The starting design is a 123-residue nanobody that sits against a largely helical surface of a bacterial ABM domain-containing protein.

Target: MLVITRFRVHDVEGFRDRAAAALEVFQARKGFLAADLERNLDDEELWVLVTRWRDVGSYRRALQGYESKLVVVPLLSEAFDEPSAYEDPALL

Starting design: EVQLVESGGGVVQPGRSLRLSCAASGFTLSKYDMHWVRQAPGKGLEWIGNIDSDGSTDYNPSLKSLVTISRDDSTNTLYLQMNSLRAEDTAIYYCARIPSGDGDDDKYFRIYWGKGTLVTVSS

This is the structural model for those sequences.
Amino acid sequence: MLVITRFRVHDVEGFRDRAAAALEVFQARKGFLAADLERNLDDEELWVLVTRWRDVGSYRRALQGYESKLVVVPLLSEAFDEPSAYEDPALL
Amino acid sequence: EVQLVESGGGVVQPGRSLRLSCAASGFTLSKYDMHWVRQAPGKGLEWIGNIDSDGSTDYNPSLKSLVTISRDDSTNTLYLQMNSLRAEDTAIYYCARIPSGDGDDDKYFRIYWGKGTLVTVSS
Repeated sequence: MLVITRFRVHDVEGFRDRAAAALEVFQARKGFLAADLERNLDDEELWVLVTRWRDVGSYRRALQGYESKLVVVPLLSEAFDEPSAYEDPALL
Repeated sequence: EVQLVESGGGVVQPGRSLRLSCAASGFTLSKYDMHWVRQAPGKGLEWIGNIDSDGSTDYNPSLKSLVTISRDDSTNTLYLQMNSLRAEDTAIYYCARIPSGDGDDDKYFRIYWGKGTLVTVSS
């Protein structure tokens, strides 16, 4: 299961710190597989956070809990308001 | 269509109280984990608290004595009560819907954000 979130970033240092803290929380969660934080090559203010999860339930649970509310949810509020969750089409 | 619209922001004097509203449309608000966050000028976003589908609330420890989250299911509206406001509470306040539980009725995994309402605490 794949989650893609995009950000318009004006304060790179502050954003990188907040993103690193959120990824530490995610990395400790059951079913977390991988994450990539990357900057767009044509637009320096456009960033993407890609996370991979074992299943949809793992991702939903990773958004819950005290640490996620303090650190992850605030970061995700900075993202573009767009669909972010993707599933293997073989499950259709 | 899922929409969240905050209201009730404005200029208030220090020490006063203010209640913010978040009107939800396109879904039943009480079925979801609903959150309040804020962003002060020049600061990162700060989580204020949430109300879960069972009515349980949880708060940022630094704000717990100053805020109360509630909802009115008959009007599908989320509330944030803020007391003893200080200049440092000046921020844009946002409500959000987070995917909740393993329920079969939750077909969407998107986090929905309101557009925010500005609160300015000024003497």

Numbering runs sequentially along each chain, not by an antibody scheme. Binder H35, W47, N50 and D58 gather around target K69, while binder L45 and W113 meet target S77. The CDR3 loop reaches from target R60 and L63 to D81 and A85. All structures here are predicted, and the binding outcomes are computed from them, not measured.

Each variant mutates the binder and is compared with the parent sequence, the best design so far, which changes only when a variant beats it.

## Variant 1

Problem: The mutations are D to R at position 33 and P to T at position 99. D33 grazes target Q64, while P99 rests on target L63 and makes a backbone hydrogen bond to Q64. Is this variant a tighter or a looser binder?

Solution: Looser, by prediction. No reliable pose emerges, so contacts cannot explain the loss.

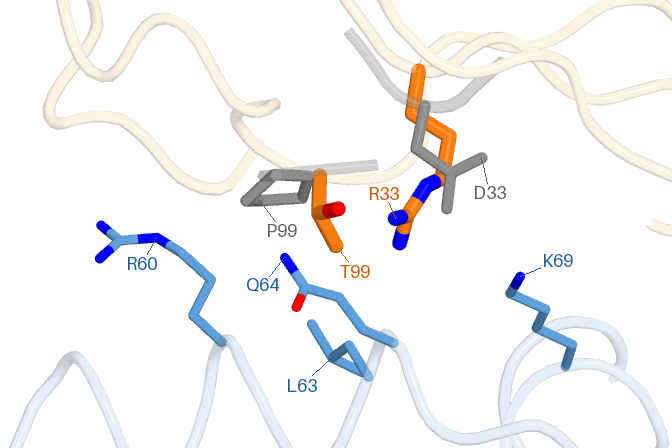
Mutations P99T and D33R are shown near target L63 and Q64, with old side chains gray, new ones orange and target residues blue. Each close-up shows one of several predicted models, with close polar atoms joined by dashes; the description keeps to bonds found in a majority of the models.

## Variant 2

Problem: The same residues, beside target L63 and Q64, mutate differently: D to L at position 33 and P to V at position 99. Could this give a tighter hold?

Solution: No, the predicted hold is looser, and the pose is again uncertain. Proline's rigid ring may help shape CDR3, but neither variant separates its loss from the mutation at position 33.

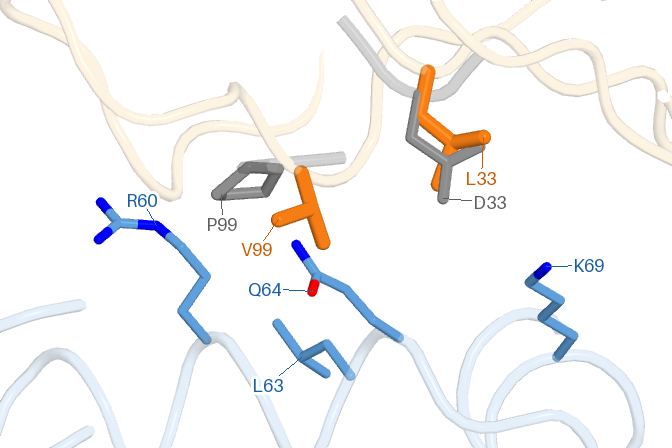
Mutations P99V and D33L are shown near target L63 and Q64.

## Variant 3

Problem: Binder F109 lies against target V56, R60 and A85, and binder R110 contacts target D81 through P83, with a salt bridge to D81. What do F to L at position 109 and R to Q at position 110 do to binding?

Solution: They enhance predicted binding, giving a new parent sequence. L109 keeps the old contacts and adds target Y59. Q110 stays against target E82 and P83. The D81 salt bridge goes, as does one between binder D102 and target R61, so a better fit may outweigh these charge pairs.

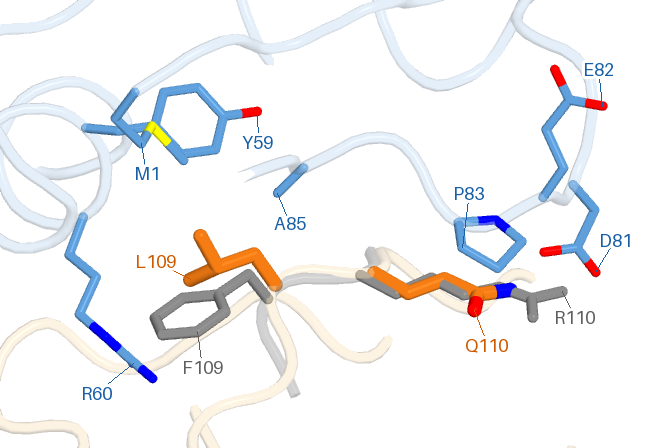
Mutations F109L and R110Q are shown with target Y59, R60, D81 and P83.

## Variant 4

Problem: Binder G101 now skims target R60 and Q64, and binder D106 has a backbone hydrogen bond to R60. With G to A at position 101 and D to P at position 106, will binding be worse?

Solution: No, it is predicted to be better, and both mutations carry forward. A101 settles against target R61, while P106 only brushes R60. Both mutations restrict the backbone, which may steady the loop.

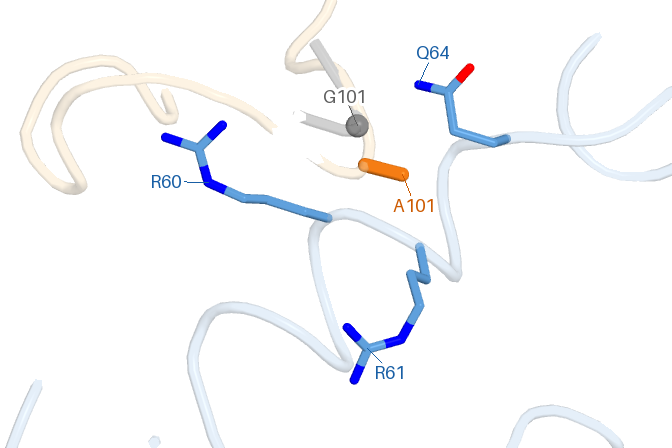
Mutation G101A is shown with target R60, R61 and Q64.

## Variant 5

Problem: The mutations are S to A at position 100 and G to D at position 103. S100 makes a backbone hydrogen bond to target R60, which G103 scarcely reaches. Is the variant tighter or looser than the parent sequence?

Solution: It is modelled as looser. A100 keeps the backbone bond, and D103 adds packing, a backbone bond and a salt bridge with R60. These contacts do not account for the decline.

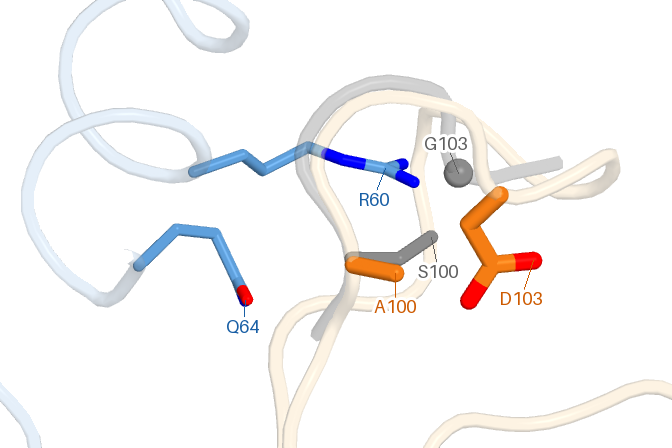
Mutations S100A and G103D are shown with target R60 and Q64.

## Variant 6

Problem: Binder D33 and G103 make only glancing contact with target Q64 and R60, respectively. Could D to S at position 33 and G to D at position 103 tighten the hold?

Solution: Yes, the predicted hold is far tighter, and this becomes the parent sequence. D103 forms a salt bridge with target R60, and S33 has no lasting contact. Binder D58 regains a salt bridge to target K69 that was lost in variant 4. Since variant 5 also carries D103, the difference probably lies in having serine at position 33, position 100 or both.

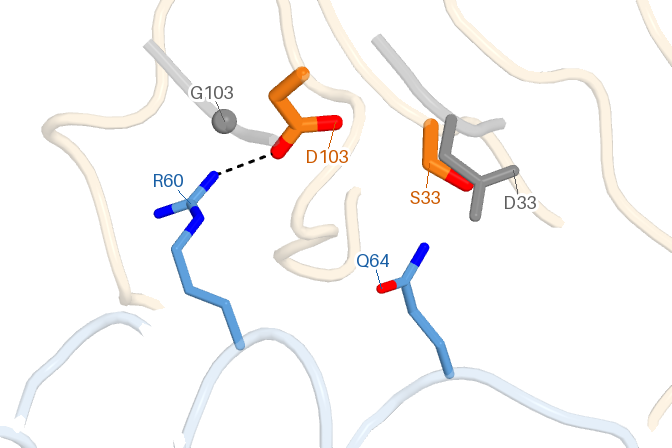
Mutations G103D and D33S are shown with target R60 and Q64.

## Variant 7

Problem: Binder A101 rests on target R61, and binder L109 on target V56, R60 and A85. How do A to D at position 101 and L to F at position 109 affect binding?

Solution: They greatly impair predicted binding. D101 gains a salt bridge to R61 and F109 keeps the same partners, but binder Q110 loses its packing against target E82 and P83. The bulkier ring may displace its neighbor.

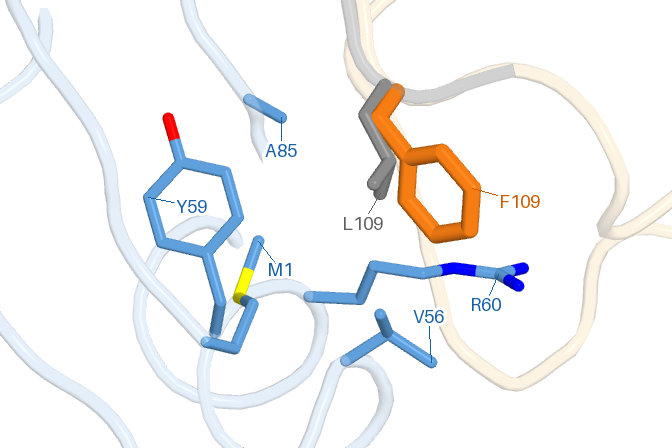
Mutation L109F is shown with target V56, Y59, R60 and A85.

## Variant 8

Problem: Binder S100 now hydrogen bonds to target R60 and Q64, while binder L109 sits on target V56, R60 and A85. With S to T at position 100 and L to F at position 109, will the variant bind worse?

Solution: Yes, far worse in the prediction. T100 loses both bonds, and although F109 keeps its partners, binder Q110 again leaves target E82. Either larger side chain may crowd the loop.

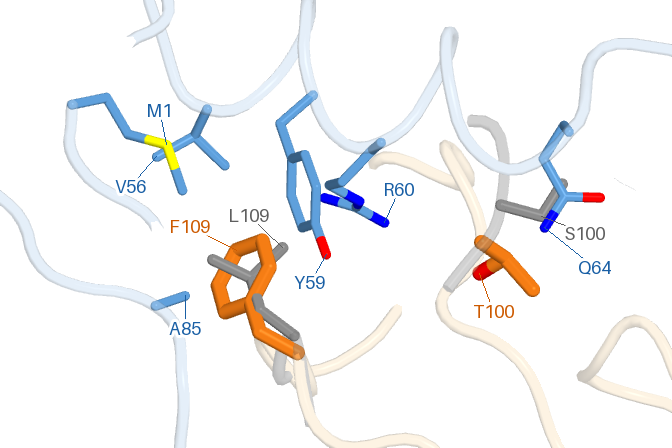
Mutations L109F and S100T are shown with target V56, R60, Q64 and A85.

## Variant 9

Problem: The mutations are D to A at position 58 and I to M at position 98. D58 hydrogen bonds to target Y66 and pairs with target K69, while I98 lies against target L63 and V73. Is the result tighter or looser?

Solution: Much looser, as computed. M98 keeps both contacts, but A58 loses Y66 and hardly reaches K69. The missing carboxylate is the likelier cause, though it is not tested alone.

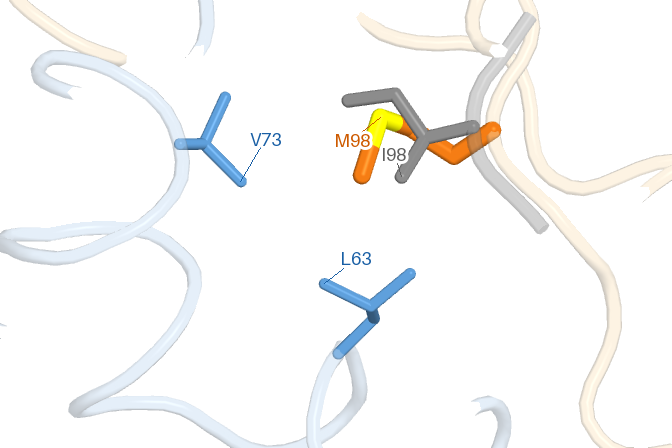
Mutation I98M is shown with target L63 and V73.

## Variant 10

Problem: Binder I98 contacts target L63 and V73, and binder D103 has a salt bridge with target R60. Could I to G at position 98 and D to G at position 103 strengthen the hold?

Solution: No, a far looser hold is expected, with no dependable pose. Glycine supplies neither a hydrophobic side chain nor a charge, and two more may leave the loop too flexible.

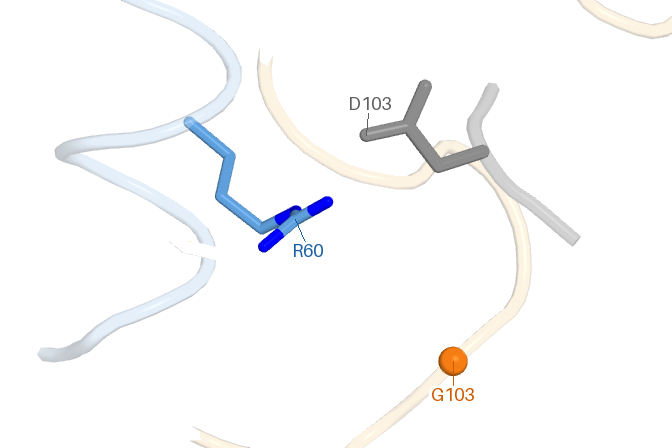
Mutation D103G is shown with target R60, the variant overlaid on the earlier design's pose.

## Variant 11

Problem: Target R60 has a salt bridge with binder D103 and a backbone hydrogen bond with binder Y108. What do D to T at position 103 and Y to E at position 108 do to binding?

Solution: They impair modelled binding. T103 touches R60 and makes a backbone bond to it, while E108 only grazes it. The lost charge pair may matter, and the new glutamate does not replace it.

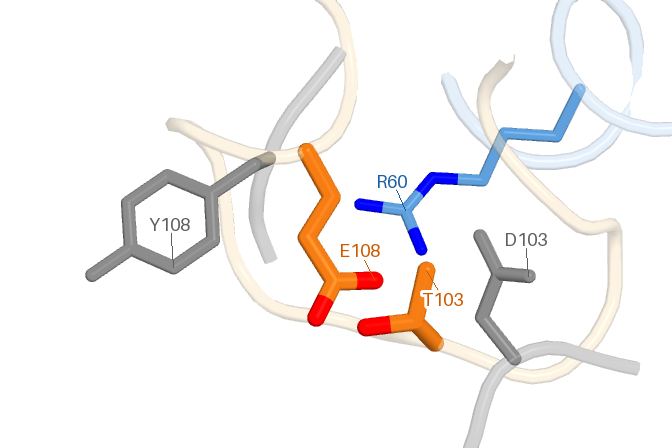
Mutations D103T and Y108E are shown with target R60, the old binder overlaid on the new pose.

## Variant 12

Problem: Three starting residues return: P to D at position 106, L to F at position 109 and Q to R at position 110. P106 now has a backbone bond to target R60, L109 meets target V56, R60 and A85, and Q110 meets target E82 and P83. Will binding be worse?

Solution: Yes, it is predicted to be worse. R110 recovers its salt bridge with target D81 but loses P83, F109 keeps its partners, and D106 loses the backbone bond. As in variant 3, loop fit seems to count for more than this salt bridge.

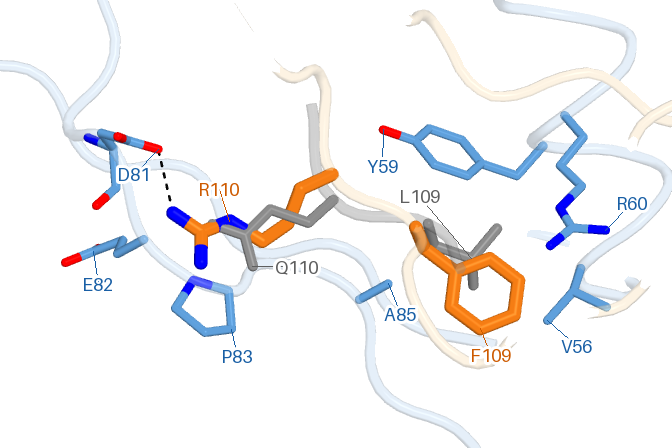
Mutations L109F and Q110R are shown with target V56, D81, E82 and P83.

## Variant 13

Problem: The mutations are Y to E at position 108 and L to E at position 109. Y108 has a backbone bond to target R60, and L109 nestles among target V56, R60 and A85. Is this a tighter or a looser binder?

Solution: The prediction is looser. E108 finds no stable partner. E109 forms a salt bridge with R60 but still lies against nonpolar V56 and A85, where burying a charge is probably costly.

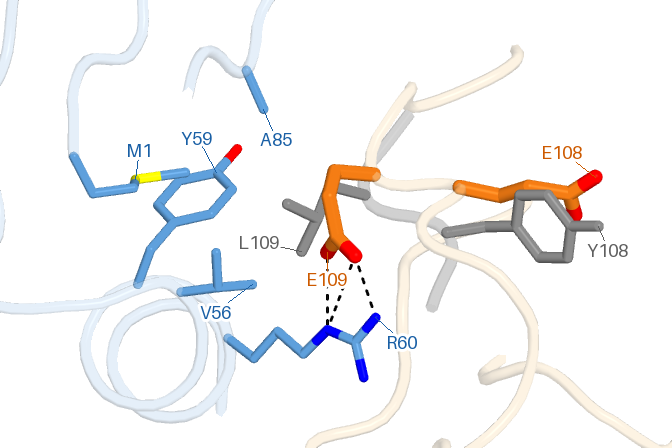
Mutations L109E and Y108E are shown with target V56, R60 and A85.

## Variant 14

Problem: Binder I98 touches target L63 and V73, and binder S100 bonds to target R60 and Q64. Could I to L at position 98 and S to M at position 100 give a tighter hold?

Solution: No, the computed hold is much looser. L98 keeps only V73, and M100 keeps the R60 backbone bond but loses Q64. Methionine may be too long for this spot.

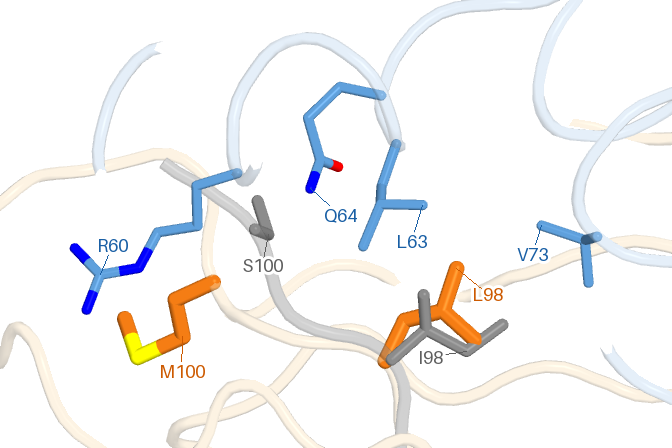
Mutations I98L and S100M are shown with target R60, L63, Q64 and V73.

## Variant 15

Problem: The mutations are D to Q at position 58, S to I at position 100 and Y to E at position 108. D58 bonds to target Y66 and K69, S100 to target R60 and Q64, and Y108 to R60. What happens to binding?

Solution: Predicted binding is severely impaired. Q58 retains just a hydrogen bond to K69, I100 and E108 hardly touch the target, and binder Q110 slips off target E82 and P83. Lost charge at 58 and added bulk at 100 may both contribute.

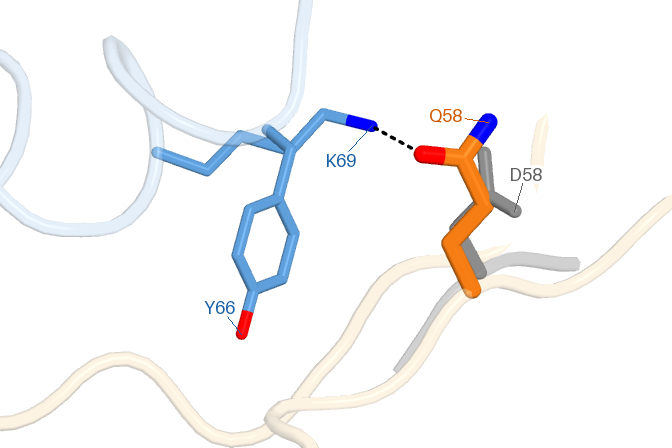
Mutation D58Q is shown with target Y66 and K69.

## Variant 16

Problem: The mutations are I to L at position 98, S to A at position 100 and Y to G at position 108. I98 touches target L63 and V73, S100 bonds to target R60 and Q64, and Y108 bonds to R60. Will this variant bind worse?

Solution: No, it is expected to bind better, and it becomes the parent sequence. L98 keeps only V73, while A100 and G108 make little or no contact. However, binder N50, P99 and A101 gain packing against target K69, R60 and Q64, respectively. Since L98 and A100 each appear in a losing variant, G108 or the combination may let the loop settle differently.

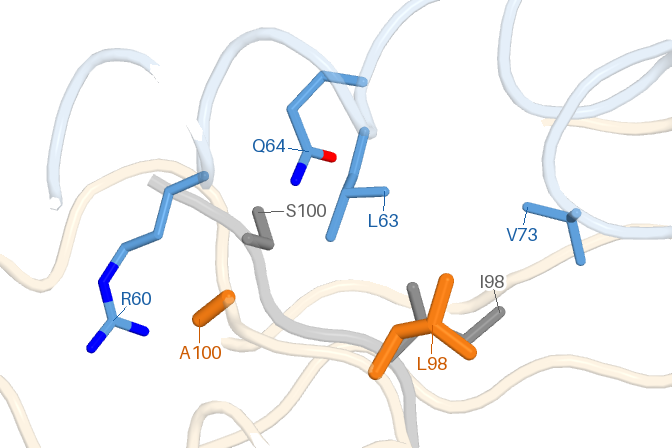
Mutations S100A and I98L are shown with target R60, L63, Q64 and V73.

## Variant 17

Problem: Binder A100 brushes target R60 and Q64, and binder I111 rests on target L76. With A to E at position 100 and I to H at position 111, is binding tighter or looser?

Solution: Far looser, by prediction. E100 makes a backbone bond to R60 and H111 still meets L76, so contacts alone explain little. Position 100 may again be crowded, or polar histidine may suit L76 poorly.

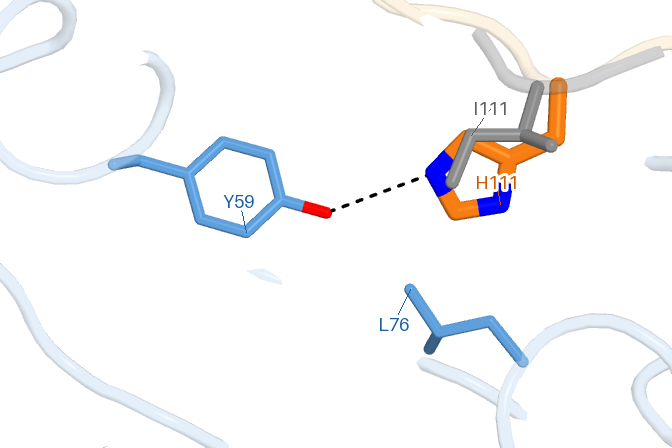
Mutation I111H is shown with target Y59 and L76.

## Variant 18

Problem: Binder Y59 grazes target Y66, and binder P106 skims target V56 and R60. Could Y to N at position 59 and P to Q at position 106 tighten the hold?

Solution: No, the predicted hold stays similar, and the parent sequence stands. N59 remains at the edge of Y66, while Q106 comes to rest on V56. These peripheral positions appear to tolerate some change.

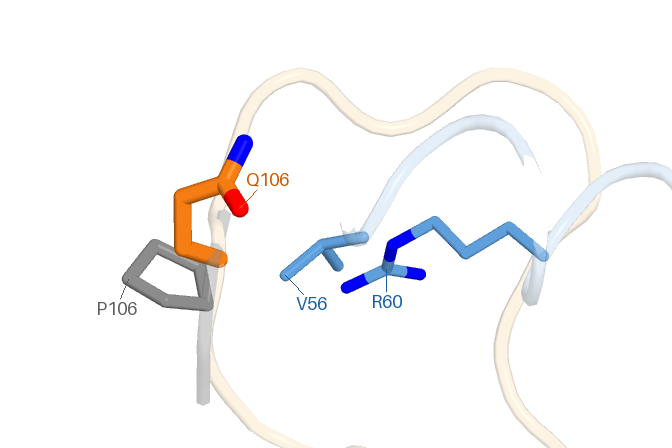
Mutation P106Q is shown with target V56 and R60.

## What this target wants

The best design overall is variant 16, predicted to bind far better than the start, with a confidently modelled interface. It combines the mutations of variants 3, 4, 6 and 16, giving binder S33, L98, A100, A101, D103, P106, G108, L109 and Q110.

Final design: EVQLVESGGGVVQPGRSLRLSCAASGFTLSKYSMHWVRQAPGKGLEWIGNIDSDGSTDYNPSLKSLVTISRDDSTNTLYLQMNSLRAEDTAIYYCARLPAADDDDPKGLQIYWGKGTLVTVSS

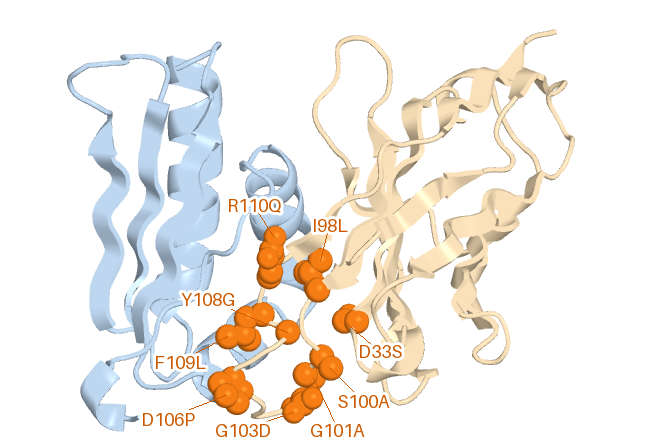
The final complex is shown with the target pale blue, the binder pale orange and side chains that differ from the start as orange spheres.

Because the mutations come in groups, preferences at single positions are inferences. The predictions favor an acidic binder D58 beside target Y66 and K69, supported by binder H35, W47 and N50. They also favor aliphatic side chains on the nonpolar patches: binder L98 on target V73, binder I111 on target L76, and binder L109 on target V56 and A85. Next door, neutral binder Q110 lies along target D81 to P83.

Around target R60, the predictions favor a loop with small residues at 100, 101 and 108 and aspartate at 103, together with serine at 33 in CDR1. In the final model, binder D103, D105 and K107 hold R60 through backbone hydrogen bonds, so loop shape may matter more there than extra salt bridges. The predictions disfavor variants that replace binder P99, remove the charge at 58, or carry anything larger than serine at 100, glutamate at 108, phenylalanine or glutamate at 109, or histidine at 111.